Side-chain substitutions in a minibinder against a type-4 uracil-DNA glycosylase

The target was the type-4 uracil-DNA glycosylase from Betaproteobacteria, with the sequence: MGLAPIWRLRTRNSAVEKPSEGGWIELKQSVSGCVSCGLHKTRTQTVFGVGDENADWMLIGEAPGAEEDRLGDPFVGQAGRLLDNMLAAVGLRRGENVYIANVLKCRPPGNRNPQPEEVAKCTPHLLRQIEFVRPKLILALGRFAAQTLLNTDASIASLRGRLHRYAGVPLIVTYHPAYLLRTLPDKAKAWEDLVFARKTMASLISG

The starting minibinder had the sequence: QESFEELRERFGPLFEEAFEEYRARTGVTLSAEQLEALEEMFNSFLPFFFGNEDSADARNLMQRFIEVYMRSQ

Computed backbone of the complex, before any changes:
Amino acid sequence: MGLAPIWRLRTRNSAVEKPSEGGWIELKQSVSGCVSCGLHKTRTQTVFGVGDENADWMLIGEAPGAEEDRLGDPFVGQAGRLLDNMLAAVGLRRGENVYIANVLKCRPPGNRNPQPEEVAKCTPHLLRQIEFVRPKLILALGRFAAQTLLNTDASIASLRGRLHRYAGVPLIVTYHPAYLLRTLPDKAKAWEDLVFARKTMASLISG
Amino acid sequence: QESFEELRERFGPLFEEAFEEYRARTGVTLSAEQLEALEEMFNSFLPFFFGNEDSADARNLMQRFIEVYMRSQ
């Protein structure tokens, strides 16, 4: 009778380790040594990302700034402190069910805007991170991240309050914390976006 | 950075003032349950006041926050 052979069950049972640990380490090493675009010539180091490798929430910003480039972690300056407070407002904490990354892993010189070829070369790293983390929801922080991930020229104002998708993952757009530090009244809009994101996450988990 | 309690002490009076202005303008009356929900909402928004040193900016933010919340009710 054509029953599944015991050796097929044993192979499935013994061979199926989630490749996340080995593949994740390889991805970290690949990003650390990456020379695919010209930004490697001016960076101090790459900024891979930080947080829970099995997170439901993934926050995606633009690129490393000066502090991030020096320290090797995303969102470690003033904007990062505001981001931590924004997460706290919806019951989240950096490193607990949250993964934080940027579209680019290398700092553009002078904090200039990323160039299209830099994005094209670096985006595969981000897609691999999404594959490994398997978030339920992406929060795109700021115009650059939102427009890049959604391949659009649309404004933050038109993108907010709507559910989008990137790489098969639901995505919500809000303001970048660095912008909010300069434009304090818009913090209320960002709070509204986080409330929307929390409701969305609750729906995604239950259903 | 400021603790939650430090933020609450610093910005709580601004919230009370902004809500009294909203109530005076709109005539809204809240039940005890609605007042409790409003307080919980204020507590969730309070961490956003990080970096708000100018009381005029903080007052504007508080007014905007109340407008956004009350419209969603």

All structures and outcomes described here were computed rather than measured, and they remain unverified predictions.

In the first round, the binder received Q1Y and F45M, and its predicted affinity was on par with that of the starting design. At the binder's N-terminus, Gln1 had only grazed the target's Arg81, whereas Tyr1 packed against it. In the second helix, Phe45 had rested on the target's Ala188 and Trp191. Met45 kept only the tryptophan contact, while the binder's Phe65 took up the alanine. These small shifts may have offset one another, and the starting sequence remained the working design.

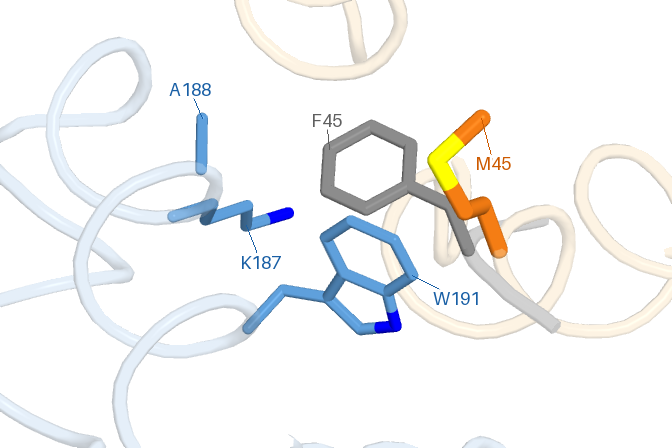
The binder's F45M substitution, with the old side chain in gray, the new one in orange, and target residues Lys187, Ala188 and Trp191 in blue. Dashes in these pictures mark polar contacts in a single prediction; the description keeps to bonds found in a majority of the models.

The second round paired P47D with N52D, a predicted regression from the working design. Pro47, in the binder's second helix, had packed against the target's Asn85 and formed a backbone hydrogen bond with it, while the binder's loop residue Asn52 had no steady contact. The variant could not be placed reliably on the target. Losing the proline's packing or adding negative charge could each have been responsible.

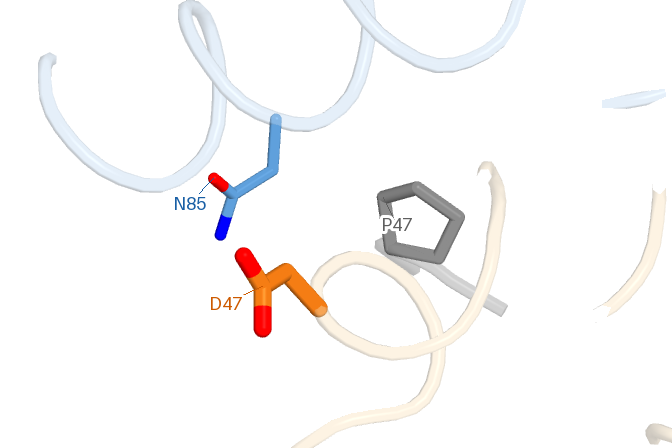
The binder's P47D substitution beside target residue Asn85.

The third round's variant, A18V with M41F, was predicted to be strongly detrimental. Ala18, in the binder's first helix, made no lasting contact with the target, but Met41 in the second lay against the target's Trp191. A rigid phenyl ring may have fitted poorly where a flexible methionine had been, although no dependable complex emerged and an effect of Val18 on the binder's fold could not be excluded.

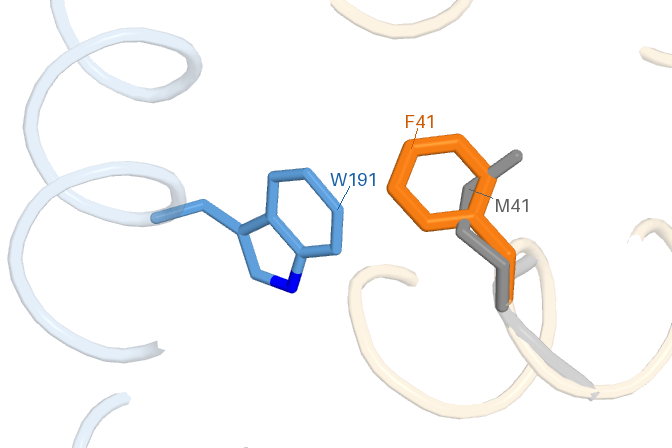
M41F near target residue Trp191, with the variant laid onto the earlier design's pose.

Q1I with R64P, in the fourth round, was likely a setback. The binder's Gln1 had been marginal to the interface, whereas Arg64, in the third helix, had packed against the target's Ala188. The variant's binding mode was uncertain. Proline lacks the amide hydrogen that sustains a helix, making R64P the more plausible cause, but it was not tested alone.

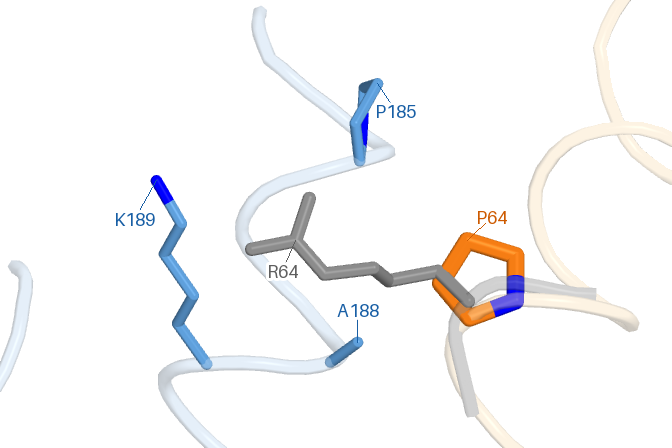
R64P with target residues Pro185, Ala188 and Lys189.

In the fifth round, F48S and R64N gave what was predicted to be a far poorer binder than the working design. From the binder's second helix, Phe48 had reached the target's Met86, Ala89, Lys187, Ala190, Trp191 and Leu194, with a backbone hydrogen bond to Lys187. A small, polar serine would probably leave this largely nonpolar site unfilled. No reliable pose was obtained, and the replacement of the binder's Arg64 may have added to the loss.

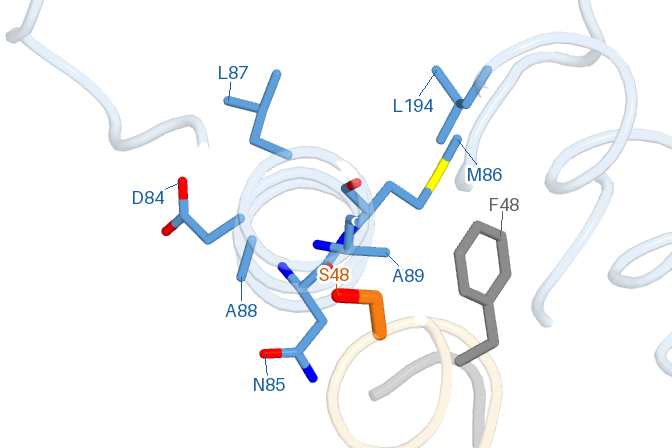
F48S laid onto the earlier design's pose, among target residues Asp84, Asn85, Met86, Leu87, Ala88, Ala89 and Leu194.

The sixth round introduced F50Q and R64K, and computed affinity declined relative to the working design. Phe50, in the loop after the binder's second helix, had lain against the target's Arg81 and Leu82. Glutamine offered less nonpolar surface, and lysine preserved the charge of the binder's Arg64 but not its shape. Weaker packing was a possible explanation, though the variant had no trustworthy pose in which to check it.

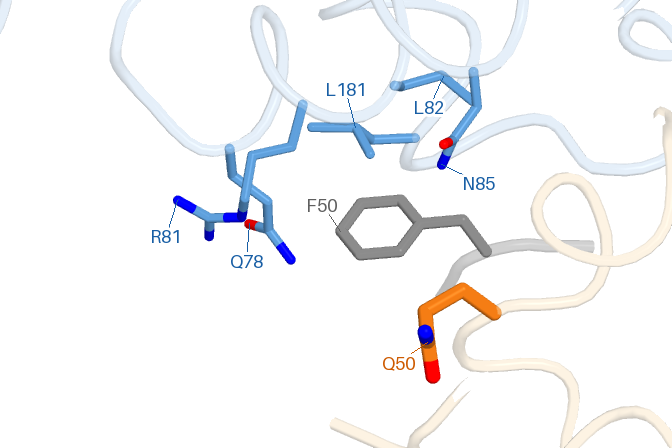
F50Q with target residues Gln78, Arg81, Leu82, Asn85 and Leu181.

The seventh round tested F48D alone, a large predicted regression from the working design. The variant found no well-defined position on the target. Aspartate removed the ring that had contacted the target's Met86, Ala89 and Trp191, and substituted a charge that would be costly to bury there. This isolated the importance of binder position 48 and suggested that F48S had contributed to the earlier loss.

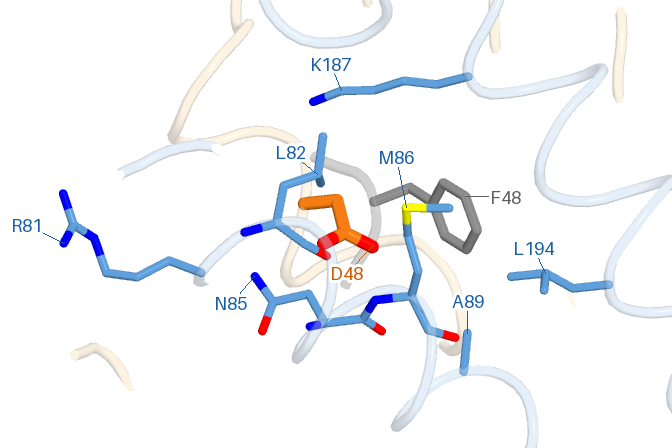
F48D laid onto the earlier design's pose, with target residues including Met86, Ala89, Lys187 and Leu194.

The eighth round's substitution, N52V, was predicted to be strongly beneficial. The binder's loop residue Asn52 had lacked a stable partner, whereas Val52 packed against the target's Leu184. Elsewhere, the binder's Phe45 gained contact with the target's Lys187, and the binder's Phe50 with the target's Asn85. A compact hydrophobic side chain suits a leucine surface, and it may have anchored the loop and settled its neighbours. The N52V variant became the working design.

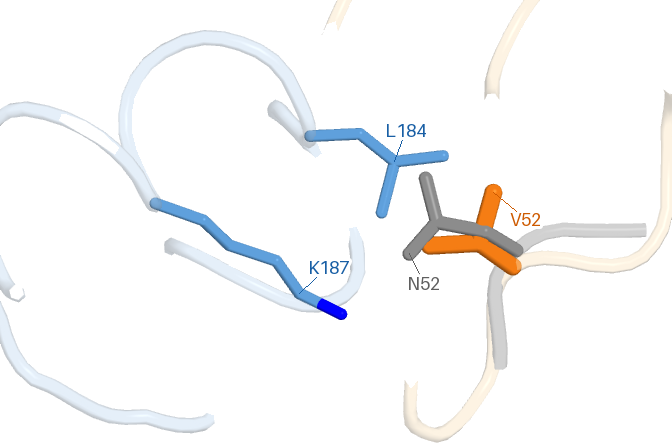
N52V beside target residues Leu184 and Lys187.

E2L with F45I, in the ninth round, was likely an improvement. Near the binder's N-terminus, neither Glu2 nor Leu2 engaged the target steadily. Ile45 retained the contact of Phe45 with the target's Trp191 but gave up Lys187 and Ala188. Around it, the binder's Ser44 gained a hydrogen bond to the backbone of the target's Ala89, and the binder's Phe65 and Val68 reached the target's Ala188 and Trp191, respectively, although Phe48 lost touch with the target's Leu194. The smaller isoleucine may have let the helices seat differently, but its effect was not separated from that of E2L. Both substitutions were carried forward.

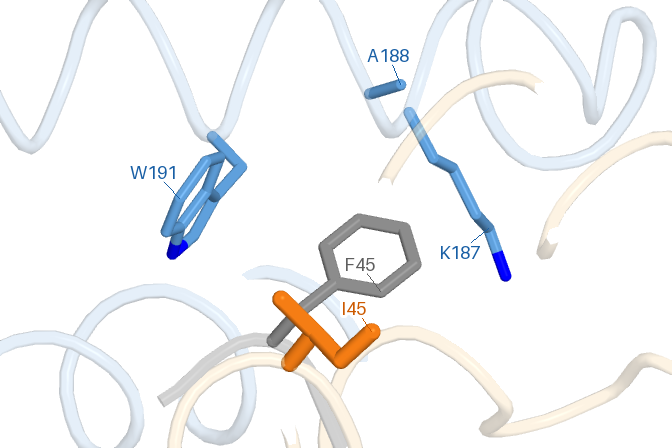
F45I facing target residues Lys187, Ala188 and Trp191.

In the tenth round, I45Y and F48I produced a variant expected to bind far more poorly than the working design. The binder's Ile45 and Phe48 had both touched the target's Trp191, with Phe48 also spanning Met86, Ala89, Lys187 and Ala190. No convincing pose remained. Tyrosine may have crowded the tryptophan, or the branched isoleucine may have failed to cover the surface reached by a flat ring.

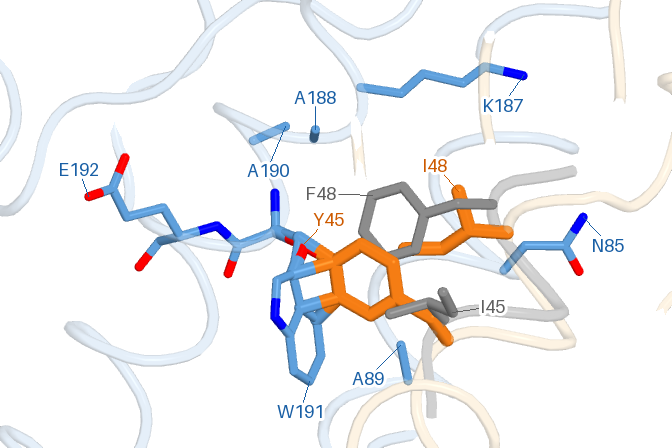
F48I and I45Y among target residues including Asn85, Ala89, Lys187, Ala188 and Trp191.

With F65M, in the eleventh round, modelled affinity declined sharply relative to the working design. Phe65, in the binder's third helix, had packed against the target's Ala188 and Trp191. Met65 kept both and added Lys187, so the contacts alone did not explain the decline. A rigid aromatic ring may have matched the tryptophan better than a flexible chain could.

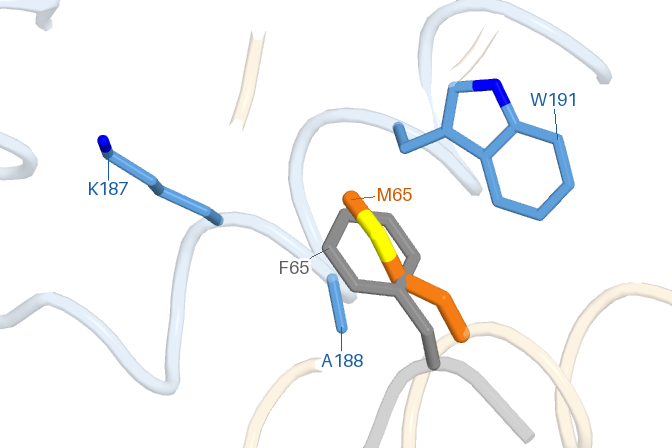
F65M with target residues Lys187, Ala188 and Trp191.

The twelfth round combined V68T and Y69F, with essentially no predicted change from the working design. In the binder's third helix, Val68 had touched the target's Ala188, Trp191 and Glu192, and the similarly shaped Thr68 kept all but Ala188. Phe69 lay against the target's Trp191 as Tyr69 had, suggesting that the hydroxyl mattered little. A salt bridge between the binder's Arg71 and the target's Glu192 disappeared without evident net cost. Neither substitution was retained.

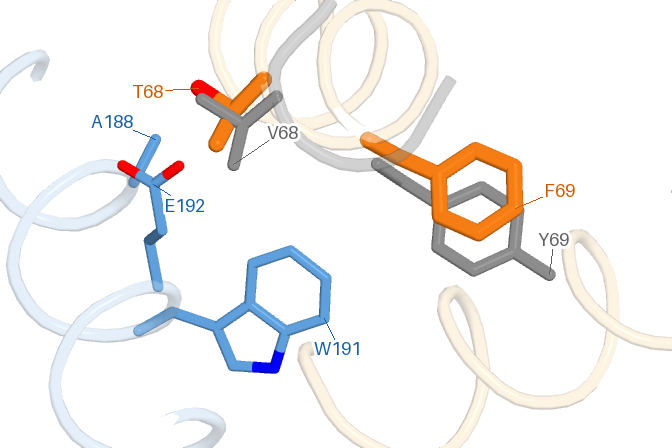
V68T and Y69F beside target residues Ala188, Trp191 and Glu192.

The thirteenth round applied F50Q and R64K to the current working design, and the predicted effect was beneficial. The binder's Phe50 had contacted the target's Arg81, Leu82 and Asn85, with a backbone hydrogen bond to Lys187, whereas Gln50 touched only Asn85. Lys64 rested on the target's Pro185, as Arg64 by then did. These contacts did not account for the gain. The same pair had been unfavourable in the sixth round, before N52V, E2L and F45I, so its effect depended on the surrounding sequence. One possibility was that Val52 now secured the loop and made the ring at position 50 dispensable. Both substitutions entered the working design.

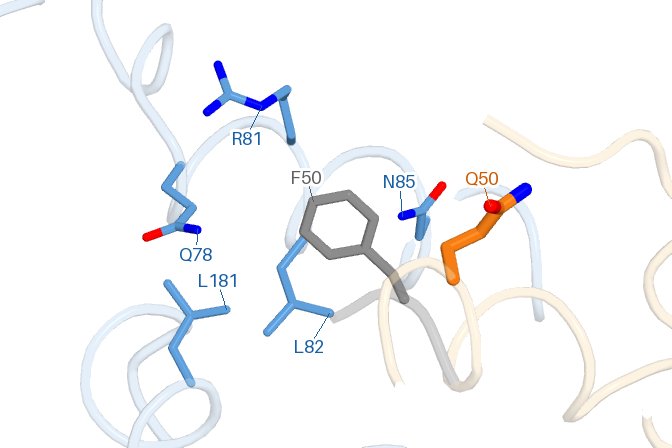
F50Q near target residues Gln78, Arg81, Leu82, Asn85 and Leu181.

P47I with F65I, in the fourteenth round, was likely a major setback. The binder's Pro47 had fitted against the target's Asn85, Ala88 and Ala89, and its Phe65 against the target's Lys187, Ala188 and Trp191. The variant could not be positioned with confidence. Both replacements were hydrophobic, which pointed to shape as the problem. Given the result for F65M, losing that ring might have sufficed, leaving the share of P47I unknown.

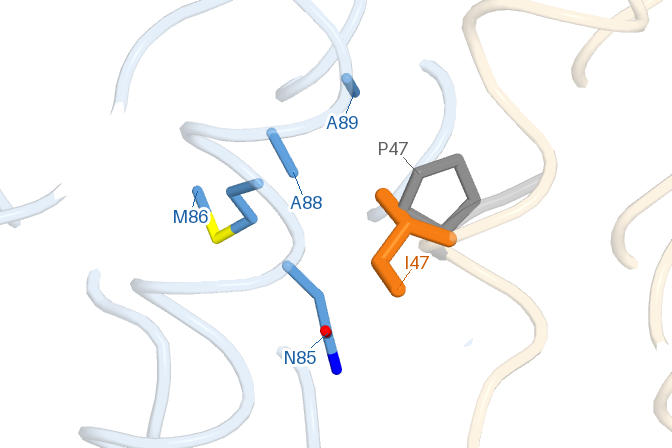
P47I laid onto the earlier design's pose, with target residues Asn85, Met86, Ala88 and Ala89.

In the fifteenth round, V68K gave a predicted poorer binder than the working design. The binder's Val68 had packed against the target's Ala188, Trp191 and Glu192. Lys68 contacted only Glu192, with which it formed a salt bridge. An ion pair must compete with water, and this one apparently did not repay the lost nonpolar packing.

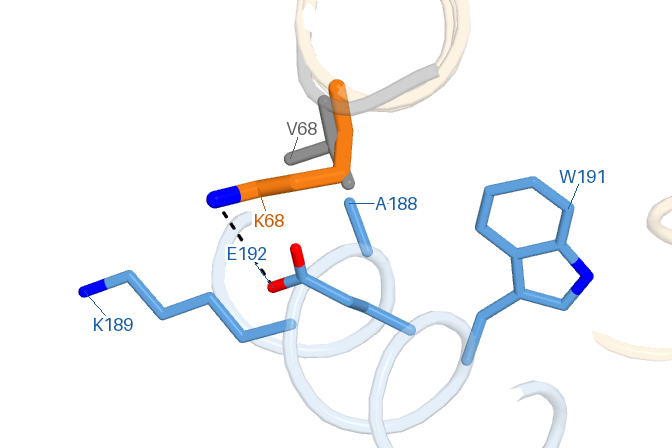
V68K with target residues Ala188, Lys189, Trp191 and Glu192.

The sixteenth round introduced L61F, and affinity in silico fell far below that of the working design. Leu61, in the binder's third helix, had sat against the target's Pro185 and Lys187. No credible arrangement was found for the variant. The larger, stiffer ring may have been too bulky for the space between the binder and target helices.

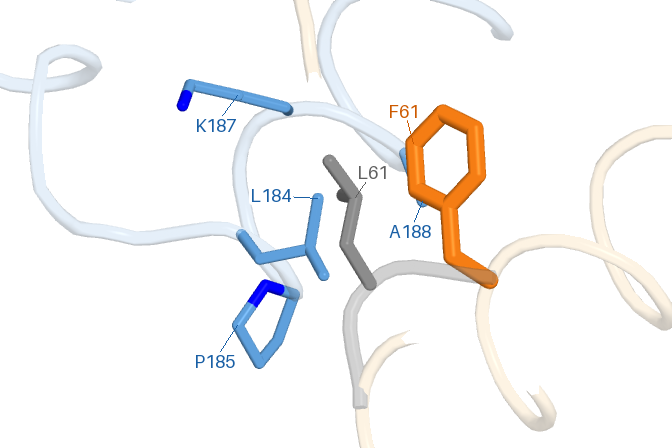
L61F beside target residues Leu184, Pro185, Lys187 and Ala188.

The seventeenth round paired S55P with V68T, with no appreciable predicted change from the working design. Neither Ser55 nor Pro55, near the start of the binder's third helix, made steady contact with the target, and proline is often tolerated in a helix's first turn. Thr68 kept the target's Ala188 and Glu192 but lost Trp191. As before, threonine seemed to preserve enough of valine's packing. Neither substitution was kept.

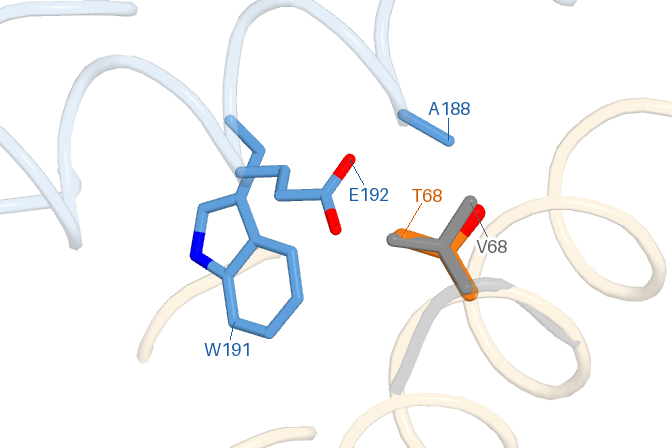
V68T with target residues Ala188, Trp191 and Glu192.

The best design overall was therefore that of the thirteenth round, which carried E2L, F45I, F50Q, N52V and R64K. It was predicted to bind far better than the starting design, and its interface was modelled with confidence.

Its sequence was: QLSFEELRERFGPLFEEAFEEYRARTGVTLSAEQLEALEEMFNSILPFFQGVEDSADARNLMQKFIEVYMRSQ

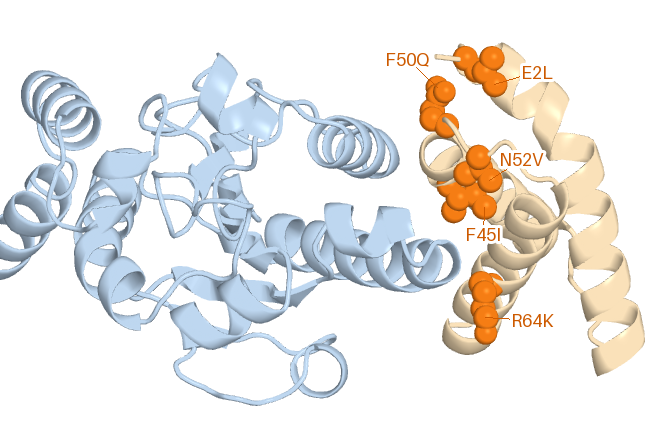
The whole final complex, with the target in pale blue, the binder in pale orange and the side chains that differ from the start as orange spheres.

Taken together, the predictions favoured closely fitted, mostly nonpolar packing on the target's helical stretches from Asn85 to Ala89 and from Leu184 to Glu192. The clearest preferences were for phenylalanine at binder position 48, which bridged these stretches, phenylalanine at 65 against the target's Trp191, leucine at 61 against the target's Pro185 and Lys187, and valine at 52 on the target's Leu184. The binder's Met41, Ile45, Val68 and Tyr69 also surrounded the tryptophan, while its Ser44 supplied hydrogen bonds and its Pro47 fitted against the target's Asn85, Ala88 and Ala89. In paired substitutions, binder position 45 accepted methionine or isoleucine, 68 accepted threonine, and 69 accepted phenylalanine. The binder's Gln50 and Lys64 were favoured as a pair, but only in the later background.

The predictions disfavoured aspartate at binder position 48, a flexible chain in place of the ring at 65, an aromatic ring at 61, and trading packing at 68 for a salt bridge. On the less direct evidence of paired substitutions, they also argued against serine or isoleucine at 48, replacing Pro47, phenylalanine at 41, tyrosine at 45, and proline within the third helix at 64.